The target is the tRNA 5-methylaminomethyl-2-thiouridine synthase TusB from Desulfovibrio.

Target sequence: MLFLLHTSRTEGLEELRILGGDEDKAVLLVGDAVYLGLPGQVDVFETLGVDAVFAARDAVSVRGVVPAEAVAVLGYDGMAKLILDDHDQVISL

Starting nanobody, numbered sequentially along the chain: QVQLQESGGGLVQAGGSLRLSCAASGSVSDYDVRGWYRQAPGKQREFVAISHLTYTRYAGSVKGRFTISRDNAKNTVYLQMNSLEPEDTAVYYCNVETRSADYWGQGTQVTVSA

Here is the predicted structure of the unmutated complex.
């Protein structure tokens, strides 16, 4: 299950746990959400049972964000394949 | 920069198995995303499998038959292909996504005869 996050707001993140249950979960951070990938912010995803965190390369570059080491940074083609081809279920929050 | 070399392709009869390898050199991290993609003649390149840390995903058409794995000490990613079908015939490409750029191998031909 892939969750798309568009903002740095944390109010909706409990939905990840509820909607994902015990299933393998991944997050793709786009736009302002890439700030959630910072070393001090990204730990929230472990508490929500997220198995992988991805971030948009253009979004991190434009904002000068250096994500935590375990956050995978994807180009446009990599993001498109992750959303369209790599996951059975994609949920935007 | 990153250089990728695929190996292990060839001709196999339907029902057979192959294991593809992709050795990476250059500035590669264990945190970089590894993937396998394929392209049949006249078709668009399609997703086969990805690996990021312990997270793996497969295309529905290969799930249960193909397994992606990696040996981080050798900077090598593998694709074990079992129960091959003629529809699996394609050029298989490995892919590495780093923080700065995407890298692709030159591809290895897999041909599955009926």

All structures and binding effects here are computed rather than measured, and they may be mistaken.

## Step 1: D102N

The binder's Asp102, in CDR3, forms a salt bridge with the target's Arg57. What happens when D102N removes its charge?

Result: Predicted binding is essentially unchanged, and the starting design remains the parent sequence. Asn102 only grazes the target's Asp77, and the binder's Val33 loses contact with the target's Leu74. The salt bridge appears dispensable.

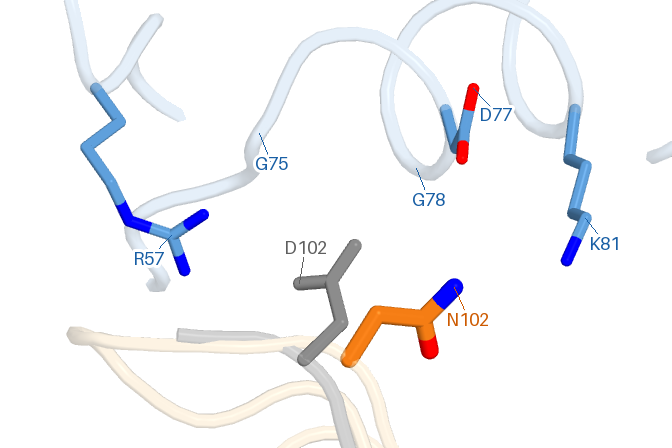
D102N near the target's Arg57 and Asp77, with the old side chain in gray, the new one in orange and target residues in blue. Throughout, dashed lines are the polar contacts of just the one model drawn; the text follows the consensus of the predictions, so the two can differ.

## Step 2: Y55H

In CDR2, the binder's Tyr55 rests against the target's Ala26, Asp51, Ala52 and Phe54 and hydrogen-bonds to His87. How does Y55H, a smaller ring, compare?

Result: It brings a predicted loss, and the complex cannot be modelled with confidence. Histidine may be too short to cover this patch and also reach His87.

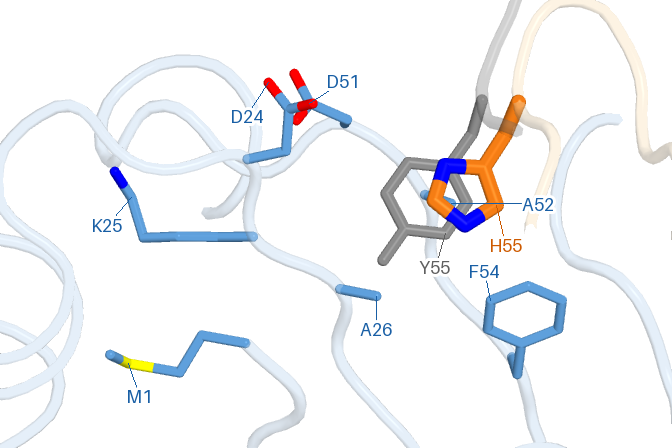
Y55H beside the target's Ala26, Asp51, Ala52 and Phe54.

## Step 3: H52A+R57S

The binder's His52, in CDR2, lies against the target's Phe54 and Ala72 and hydrogen-bonds to the Ala70 backbone. Its own Arg57, also in CDR2, hydrogen-bonds to the target's Asp86 backbone, touches His87 and forms a salt bridge with Asp88. What does shortening both with H52A+R57S do?

Result: The pair gives a predicted loss. The binder's new Ala52 keeps only Phe54, Ser57 scarcely reaches Asp86, and Tyr55 slips off the target's Asp51. Both replacements give up packing and polar bonds, so either could be responsible.

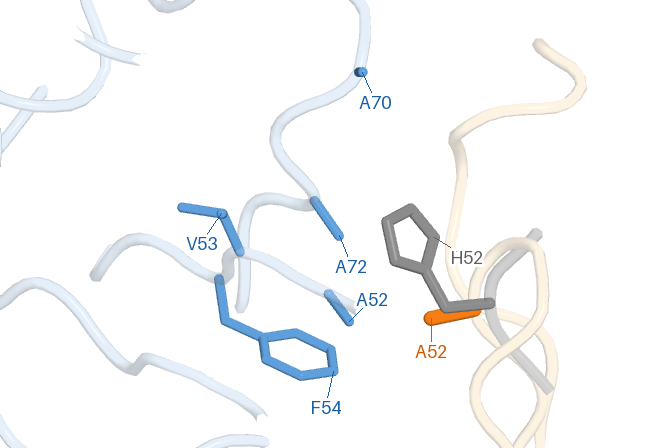
H52A with the target's Phe54, Ala70 and Ala72.

## Step 4: R57I

The binder's Arg57 meets the target's Asp86, His87 and Asp88. What follows when R57I puts a branched hydrocarbon there?

Result: A predicted loss follows. Ile57 sits against the target's Leu82 and Asp86, while the binder's Val33 leaves the target's Leu74. Isoleucine's side chain cannot hydrogen-bond, which probably suits this acidic patch poorly.

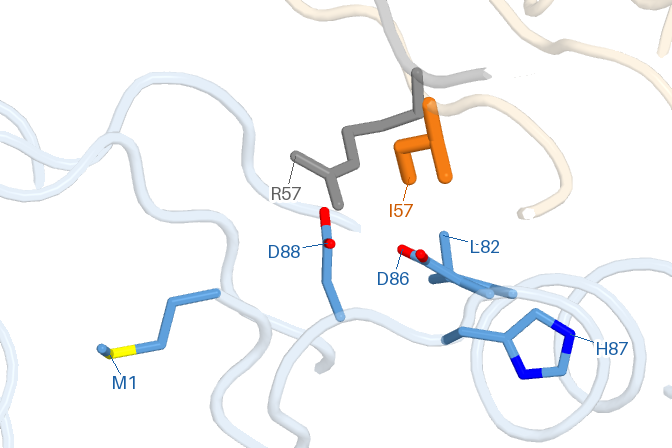
R57I among the target's Leu82, Asp86, His87 and Asp88.

## Step 5: Y55L+S100E

The binder's Tyr55 covers the patch around the target's Ala26 and Ala52, while Ser100 in CDR3 just brushes the target's Arg57. How does Y55L+S100E fare, with leucine in place of the ring and an acid near that arginine?

Result: The predicted loss is large, and no reliable pose emerges. Removing the tyrosine ring and hydroxyl is a plausible cause, given step 2, but the glutamate's share is unknown.

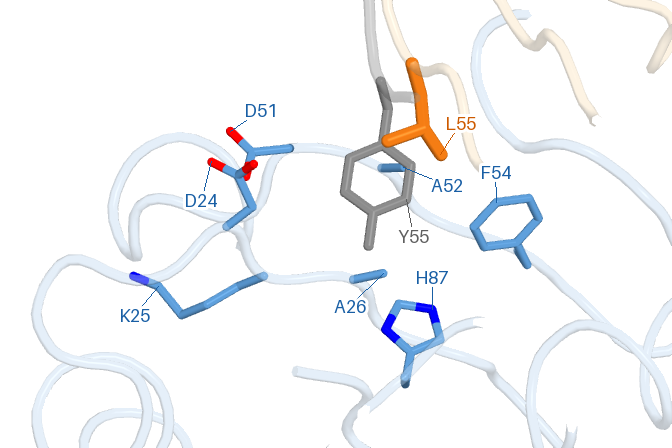
Y55L near the target's Ala26, Asp51, Ala52 and His87.

## Step 6: R57N

The binder's Arg57 bonds to the target's Asp86 backbone and pairs with Asp88. What is the effect of R57N, which is polar but shorter and neutral?

Result: The prediction is about level, so the parent sequence stays. Asn57 makes no lasting contact with the target. The arginine's salt bridge therefore seems optional, and isoleucine's trouble was probably more than missing bonds, perhaps its shape or its nonpolar surface.

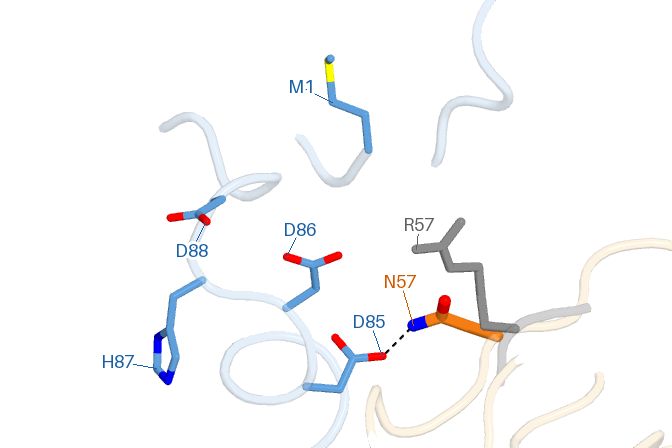
R57N beside the target's Asp86, His87 and Asp88.

## Step 7: R57T+A101G

The binder's Arg57 reaches the target's Asp86, His87 and Asp88, and Ala101 in CDR3 lightly touches the target's Arg57. Where does R57T+A101G leave the design?

Result: It shows a predicted loss. Thr57 and the binder's Tyr55 both hydrogen-bond to the target's Asp86, and Gly101 remains marginal to the interface. These contacts do not explain the outcome, though glycine could loosen CDR3, or threonine's branching could fit poorly.

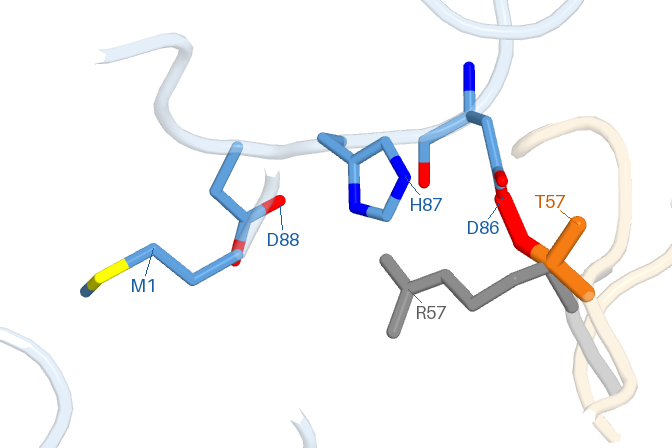
R57T with the target's Asp86, His87 and Asp88.

## Step 8: Y31Q+R57K

In CDR1, the binder's Tyr31 lies on the target's Glu69 and Ala70, while the binder's Arg57 pairs with the target's Asp88. What comes of Y31Q+R57K, which removes a ring and keeps the charge?

Result: Together they produce a predicted loss. Gln31 touches only Glu69. Lys57 retains the salt bridge and hydrogen-bonds to the target's Leu82 backbone, but the binder's framework Phe47 comes off the target's Asp85. Reduced packing may be the cost, though it cannot be assigned to either replacement.

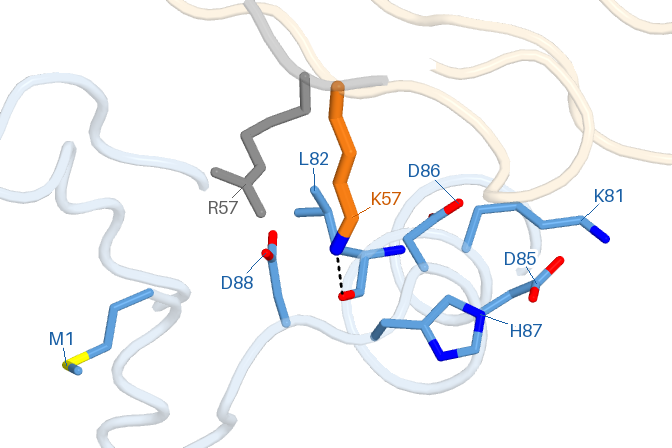
R57K among the target's Leu82, Asp85, Asp86 and Asp88.

## Step 9: V33L+R57N

The binder's Val33, in CDR1, touches the target's Leu74, and the binder's Arg57 still contacts the target's Asp86, His87 and Asp88. What does V33L+R57N do?

Result: This is a predicted gain, and the variant becomes the parent sequence. Leu33 reaches the target's Phe54 as well as Leu74, Asn57 hydrogen-bonds to the Asp86 backbone, and the binder's His52 picks up the target's Ala52. Since R57N alone made little difference, the longer leucine probably supplies the gain by filling out a hydrophobic contact, although the two may cooperate.

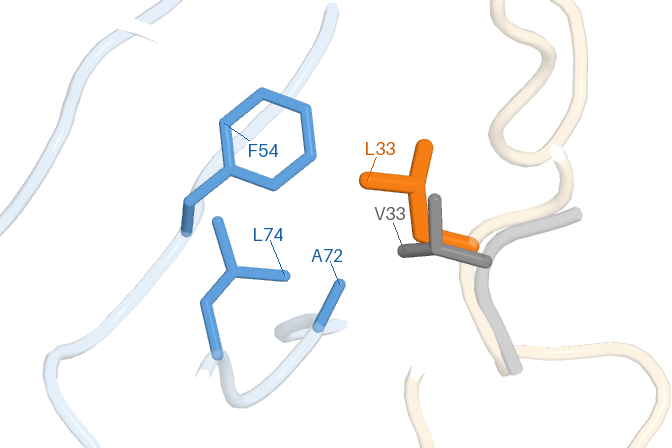
V33L beside the target's Phe54, Ala72 and Leu74.

## Step 10: N57W

The binder's Asn57 now hydrogen-bonds to the target's Asp86 backbone. How does the much larger side chain of N57W compare?

Result: Tryptophan leads to a predicted loss. It keeps the backbone bond and adds packing against the target's Asp86 and His87, so the contacts alone offer no explanation. As with isoleucine, nonpolar bulk may be unwelcome beside these acids.

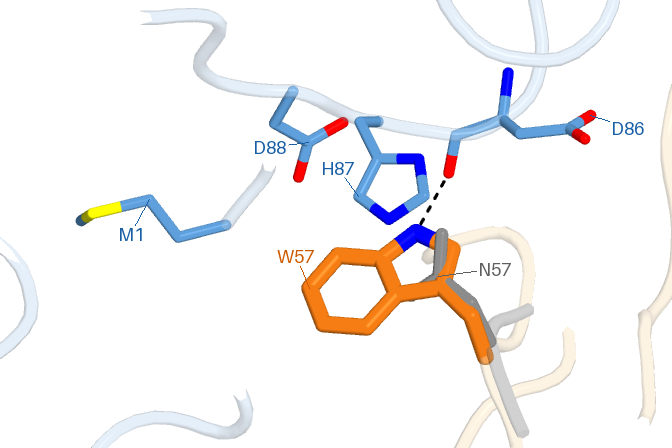
N57W against the target's Asp86 and His87.

## Step 11: D102N

In the current parent sequence, the binder's Asp102 still forms its salt bridge with the target's Arg57. What does D102N do in this setting?

Result: This time there is a predicted gain, and the replacement is kept. Asn102 has no persistent target contact. The binder's Glu97 gains a hydrogen bond to the target's Gly75 backbone and gives up a salt bridge with Lys81. Removing a nearby negative charge may let Glu97 settle differently. The contrast with step 1 suggests that a replacement's value depends on the rest of the sequence.

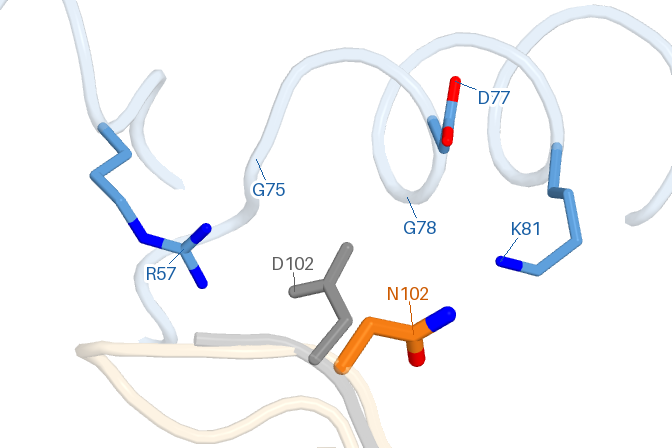
D102N near the target's Arg57, Gly75 and Lys81.

## Step 12: E97W

The binder's Glu97, in CDR3, forms a salt bridge with the target's Arg57, leans on Leu74 and hydrogen-bonds to the Gly75 backbone. What happens with the aromatic replacement E97W?

Result: A large predicted loss. Trp97 spreads across the target's Leu74, Asp77, Gly78 and Lys81 but makes neither polar bond. The binder's Thr98 loses its backbone hydrogen bond to the target's Arg57, while Tyr55 gains contact with the target's Lys25. Broader packing apparently cannot replace the polar bonds that position CDR3.

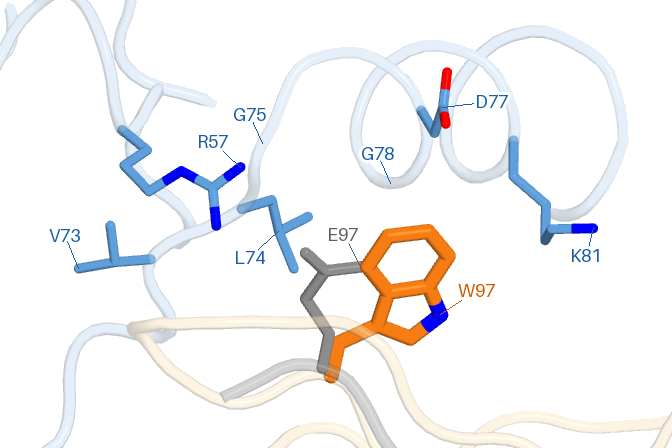
E97W with the target's Arg57, Leu74, Gly75, Gly78 and Lys81.

## Step 13: A101I

The binder's Ala101 makes only glancing contact with the target's Arg57. How does the bulkier, branched A101I fare?

Result: It yields a predicted gain and joins the parent sequence, although Ile101 itself has no stable target contact. The binder's Ser100 now rests on the target's Arg57 and hydrogen-bonds to the Val73 backbone, and Tyr55 reaches the target's Lys25. Meanwhile, the binder's Glu97 and Thr98 lose their bonds to that arginine, and His52 leaves the target's Ala72. The benefit is probably indirect, with isoleucine favoring a different CDR3 shape.

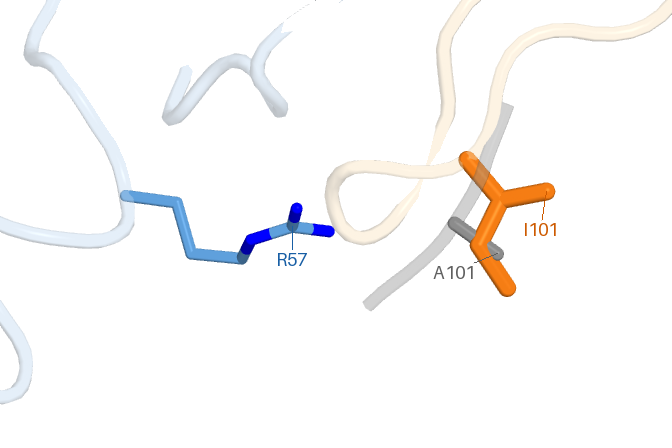
A101I near the target's Arg57.

## Step 14: Y31F+E97D

The binder's Tyr31 lies on the target's Glu69 and Ala70, and its Glu97 touches the target's Leu74 and bonds to the Gly75 backbone. What is the effect of the conservative pair Y31F+E97D?

Result: The pair causes a large predicted loss. Phe31 keeps the same neighbors, whereas Asp97 keeps Leu74 but misses Gly75. The binder's Ser100 loses its packing on the target's Arg57 and its bond to Val73. In exchange, the binder's Arg99 bonds to the target's Arg57 and Ala68, and His52 regains the target's Ala72. Aspartate may be too short to hold the loop in place, but the missing tyrosine hydroxyl could also matter.

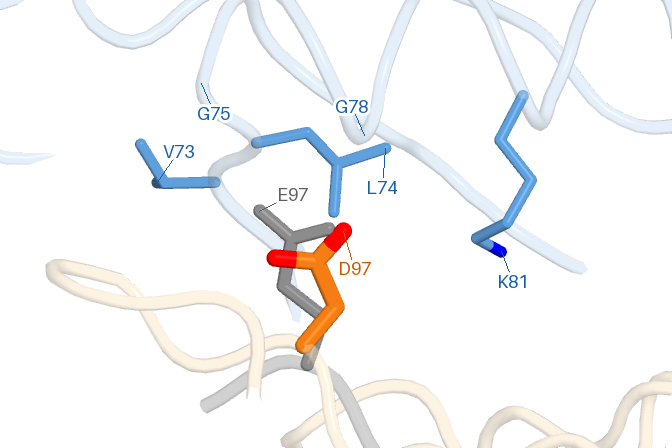
E97D beside the target's Val73, Leu74 and Gly75.

## Step 15: E97L+S100W

The binder's Glu97 contacts the target's Leu74 and Gly75. Its Ser100 rests on the target's Arg57, hydrogen-bonds to it through the serine backbone, and also bonds to the Val73 backbone. What follows from making both hydrophobic with E97L+S100W?

Result: Predicted binding suffers a large loss, with no trustworthy pose. Leucine cannot make glutamate's side-chain hydrogen bond, and tryptophan may crowd the space serine occupied. Either could unsettle CDR3.

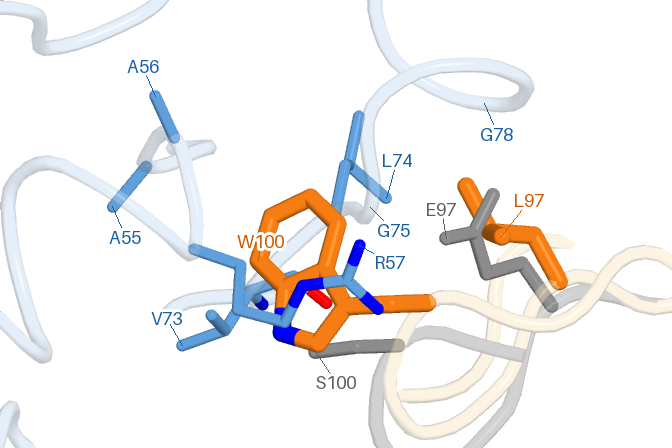
E97L+S100W laid onto the parent sequence's pose, near the target's Arg57, Val73, Leu74 and Gly75.

## Step 16: H52N+N102R

The binder's His52 sits against the target's Ala52 and Phe54 and hydrogen-bonds to the Ala70 backbone. Its Asn102 only skims the target's Gly78 and Lys81. What does H52N+N102R do?

Result: The outcome is a large predicted loss, and the binder's placement becomes uncertain. Asparagine lacks histidine's ring for packing, while arginine could be repelled by the target's Lys81 and Arg57. The two effects cannot be separated here.

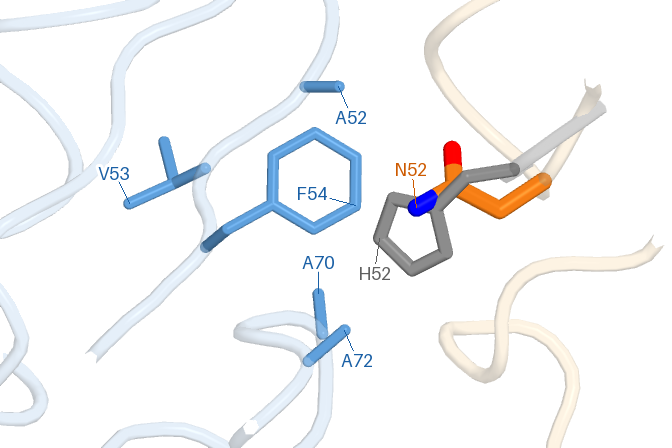
H52N laid onto the parent sequence's pose, beside the target's Ala52, Phe54 and Ala70.

## Step 17: Y55E

The binder's Tyr55 now lies along the target's Asp24, Lys25, Ala26, Asp51 and Ala52 and hydrogen-bonds to His87. How does an acid fare here in Y55E?

Result: Glutamate brings a large predicted loss and leaves no dependable model of the complex. Although Lys25 is close, the replacement removes the ring and would put negative charge near Asp24 and Asp51, both likely costs.

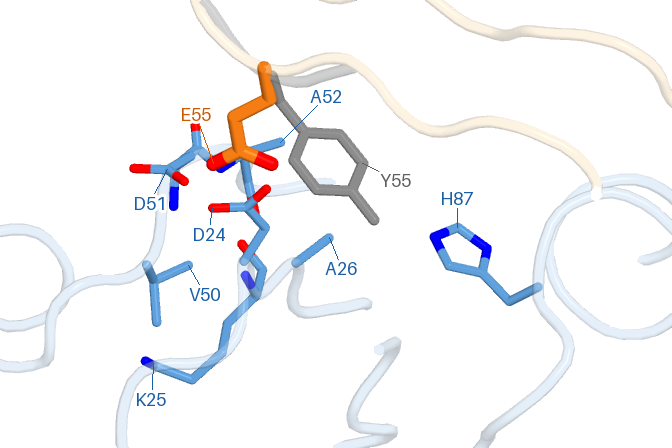
Y55E laid onto the parent sequence's pose, among the target's Asp24, Lys25, Asp51 and His87.

## Step 18: L33F+L53V

The binder's Leu33 contacts the target's Phe54 and Leu74, and its Leu53, in CDR2, touches the target's Ala70. What comes of enlarging one and shortening the other with L33F+L53V?

Result: A large loss is predicted. Phe33 keeps Phe54 but trades Leu74 for the target's Leu82, and Val53 has no regular contact. The binder's Tyr31 leaves the target's Glu69 and Ala70, and its framework Tyr37 leaves Lys81. New hydrogen bonds join the binder's Tyr55 to the target's Met1 backbone and Thr56 to Asp24. Such widespread changes suggest that the whole binder shifts, through either replacement or both.

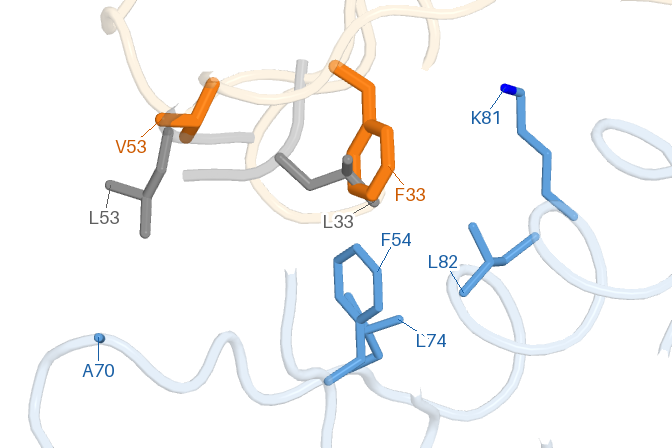
L33F+L53V with the target's Phe54, Ala70, Leu74 and Leu82.

## Step 19: Y31W+Y55R

The binder's Tyr31 covers the target's Glu69 and Ala70, while its Tyr55 occupies the patch bordered by the target's Asp24, Asp51 and His87. How does Y31W+Y55R compare, with a larger ring at one site and a positive charge at the other?

Result: It gives a large predicted loss, and no pose is convincing. Arginine might be expected to suit the nearby acids, but every variant lacking Tyr55 has lost ground, so the missing tyrosine is a likely cause. The effect of Trp31 remains unresolved.

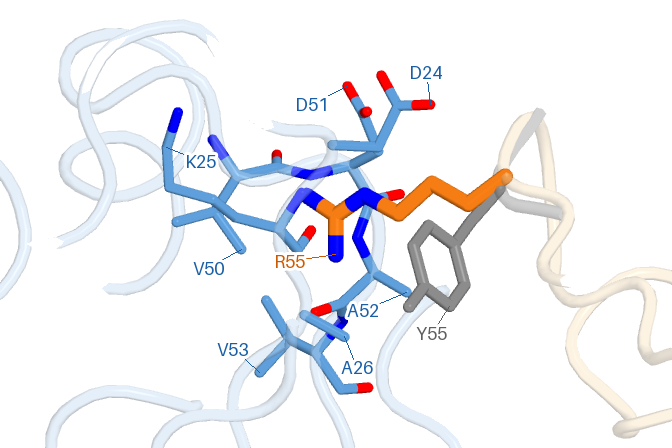
Y55R laid onto the parent sequence's pose, near the target's Asp24, Ala26, Asp51 and Ala52.

## What the predictions favor

The best design is the parent sequence from step 13, carrying V33L+R57N+A101I+D102N. It shows a large predicted gain over the start, and its interface is modelled with confidence.

Final sequence: QVQLQESGGGLVQAGGSLRLSCAASGSVSDYDLRGWYRQAPGKQREFVAISHLTYTNYAGSVKGRFTISRDNAKNTVYLQMNSLEPEDTAVYYCNVETRSINYWGQGTQVTVSA

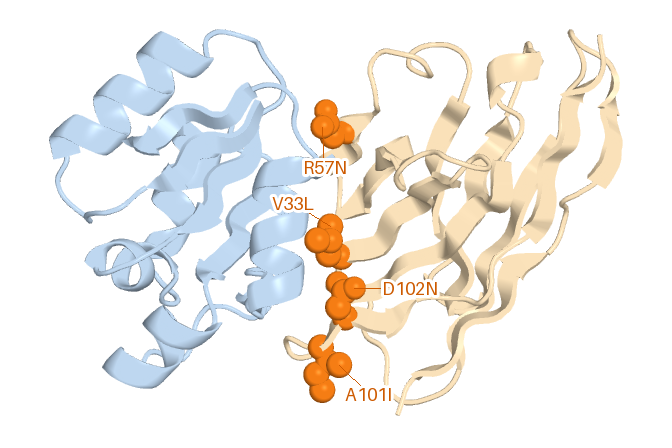
The whole final complex, with the target in pale blue, the binder in pale orange and the side chains that differ from the start as orange spheres.

The predictions favor a binder that covers the target's strand residues Ala26, Ala52, Phe54 and Leu74 with well-fitted side chains and bonds to nearby backbone. The clearest preferences are tyrosine at binder position 55, which also reaches the target's His87, and glutamate at 97, which reaches the Gly75 backbone. Leucine at 33 spans the target's Phe54 and Leu74.

The binder's Tyr31, His52 and Leu53 gather around the target's Ala70, and its small, polar Ser100 meets the target's Arg57 and Val73. These are worth keeping, though they were replaced only in pairs. The untested binder residues Tyr37, Phe47, Ile50 and Trp104 line the target's helix at Lys81, Asp85 and Asp86.

Elsewhere on the binder, the predictions favor neutral asparagine at 57 and 102, in the presence of Leu33, and isoleucine at 101, apparently for loop shape. The starting salt bridges to the target's Asp88 and Arg57 are not needed. The predictions argue against replacing Tyr55, shortening Glu97 or making it hydrophobic, and placing nonpolar bulk at binder position 57, even when doing so adds contacts.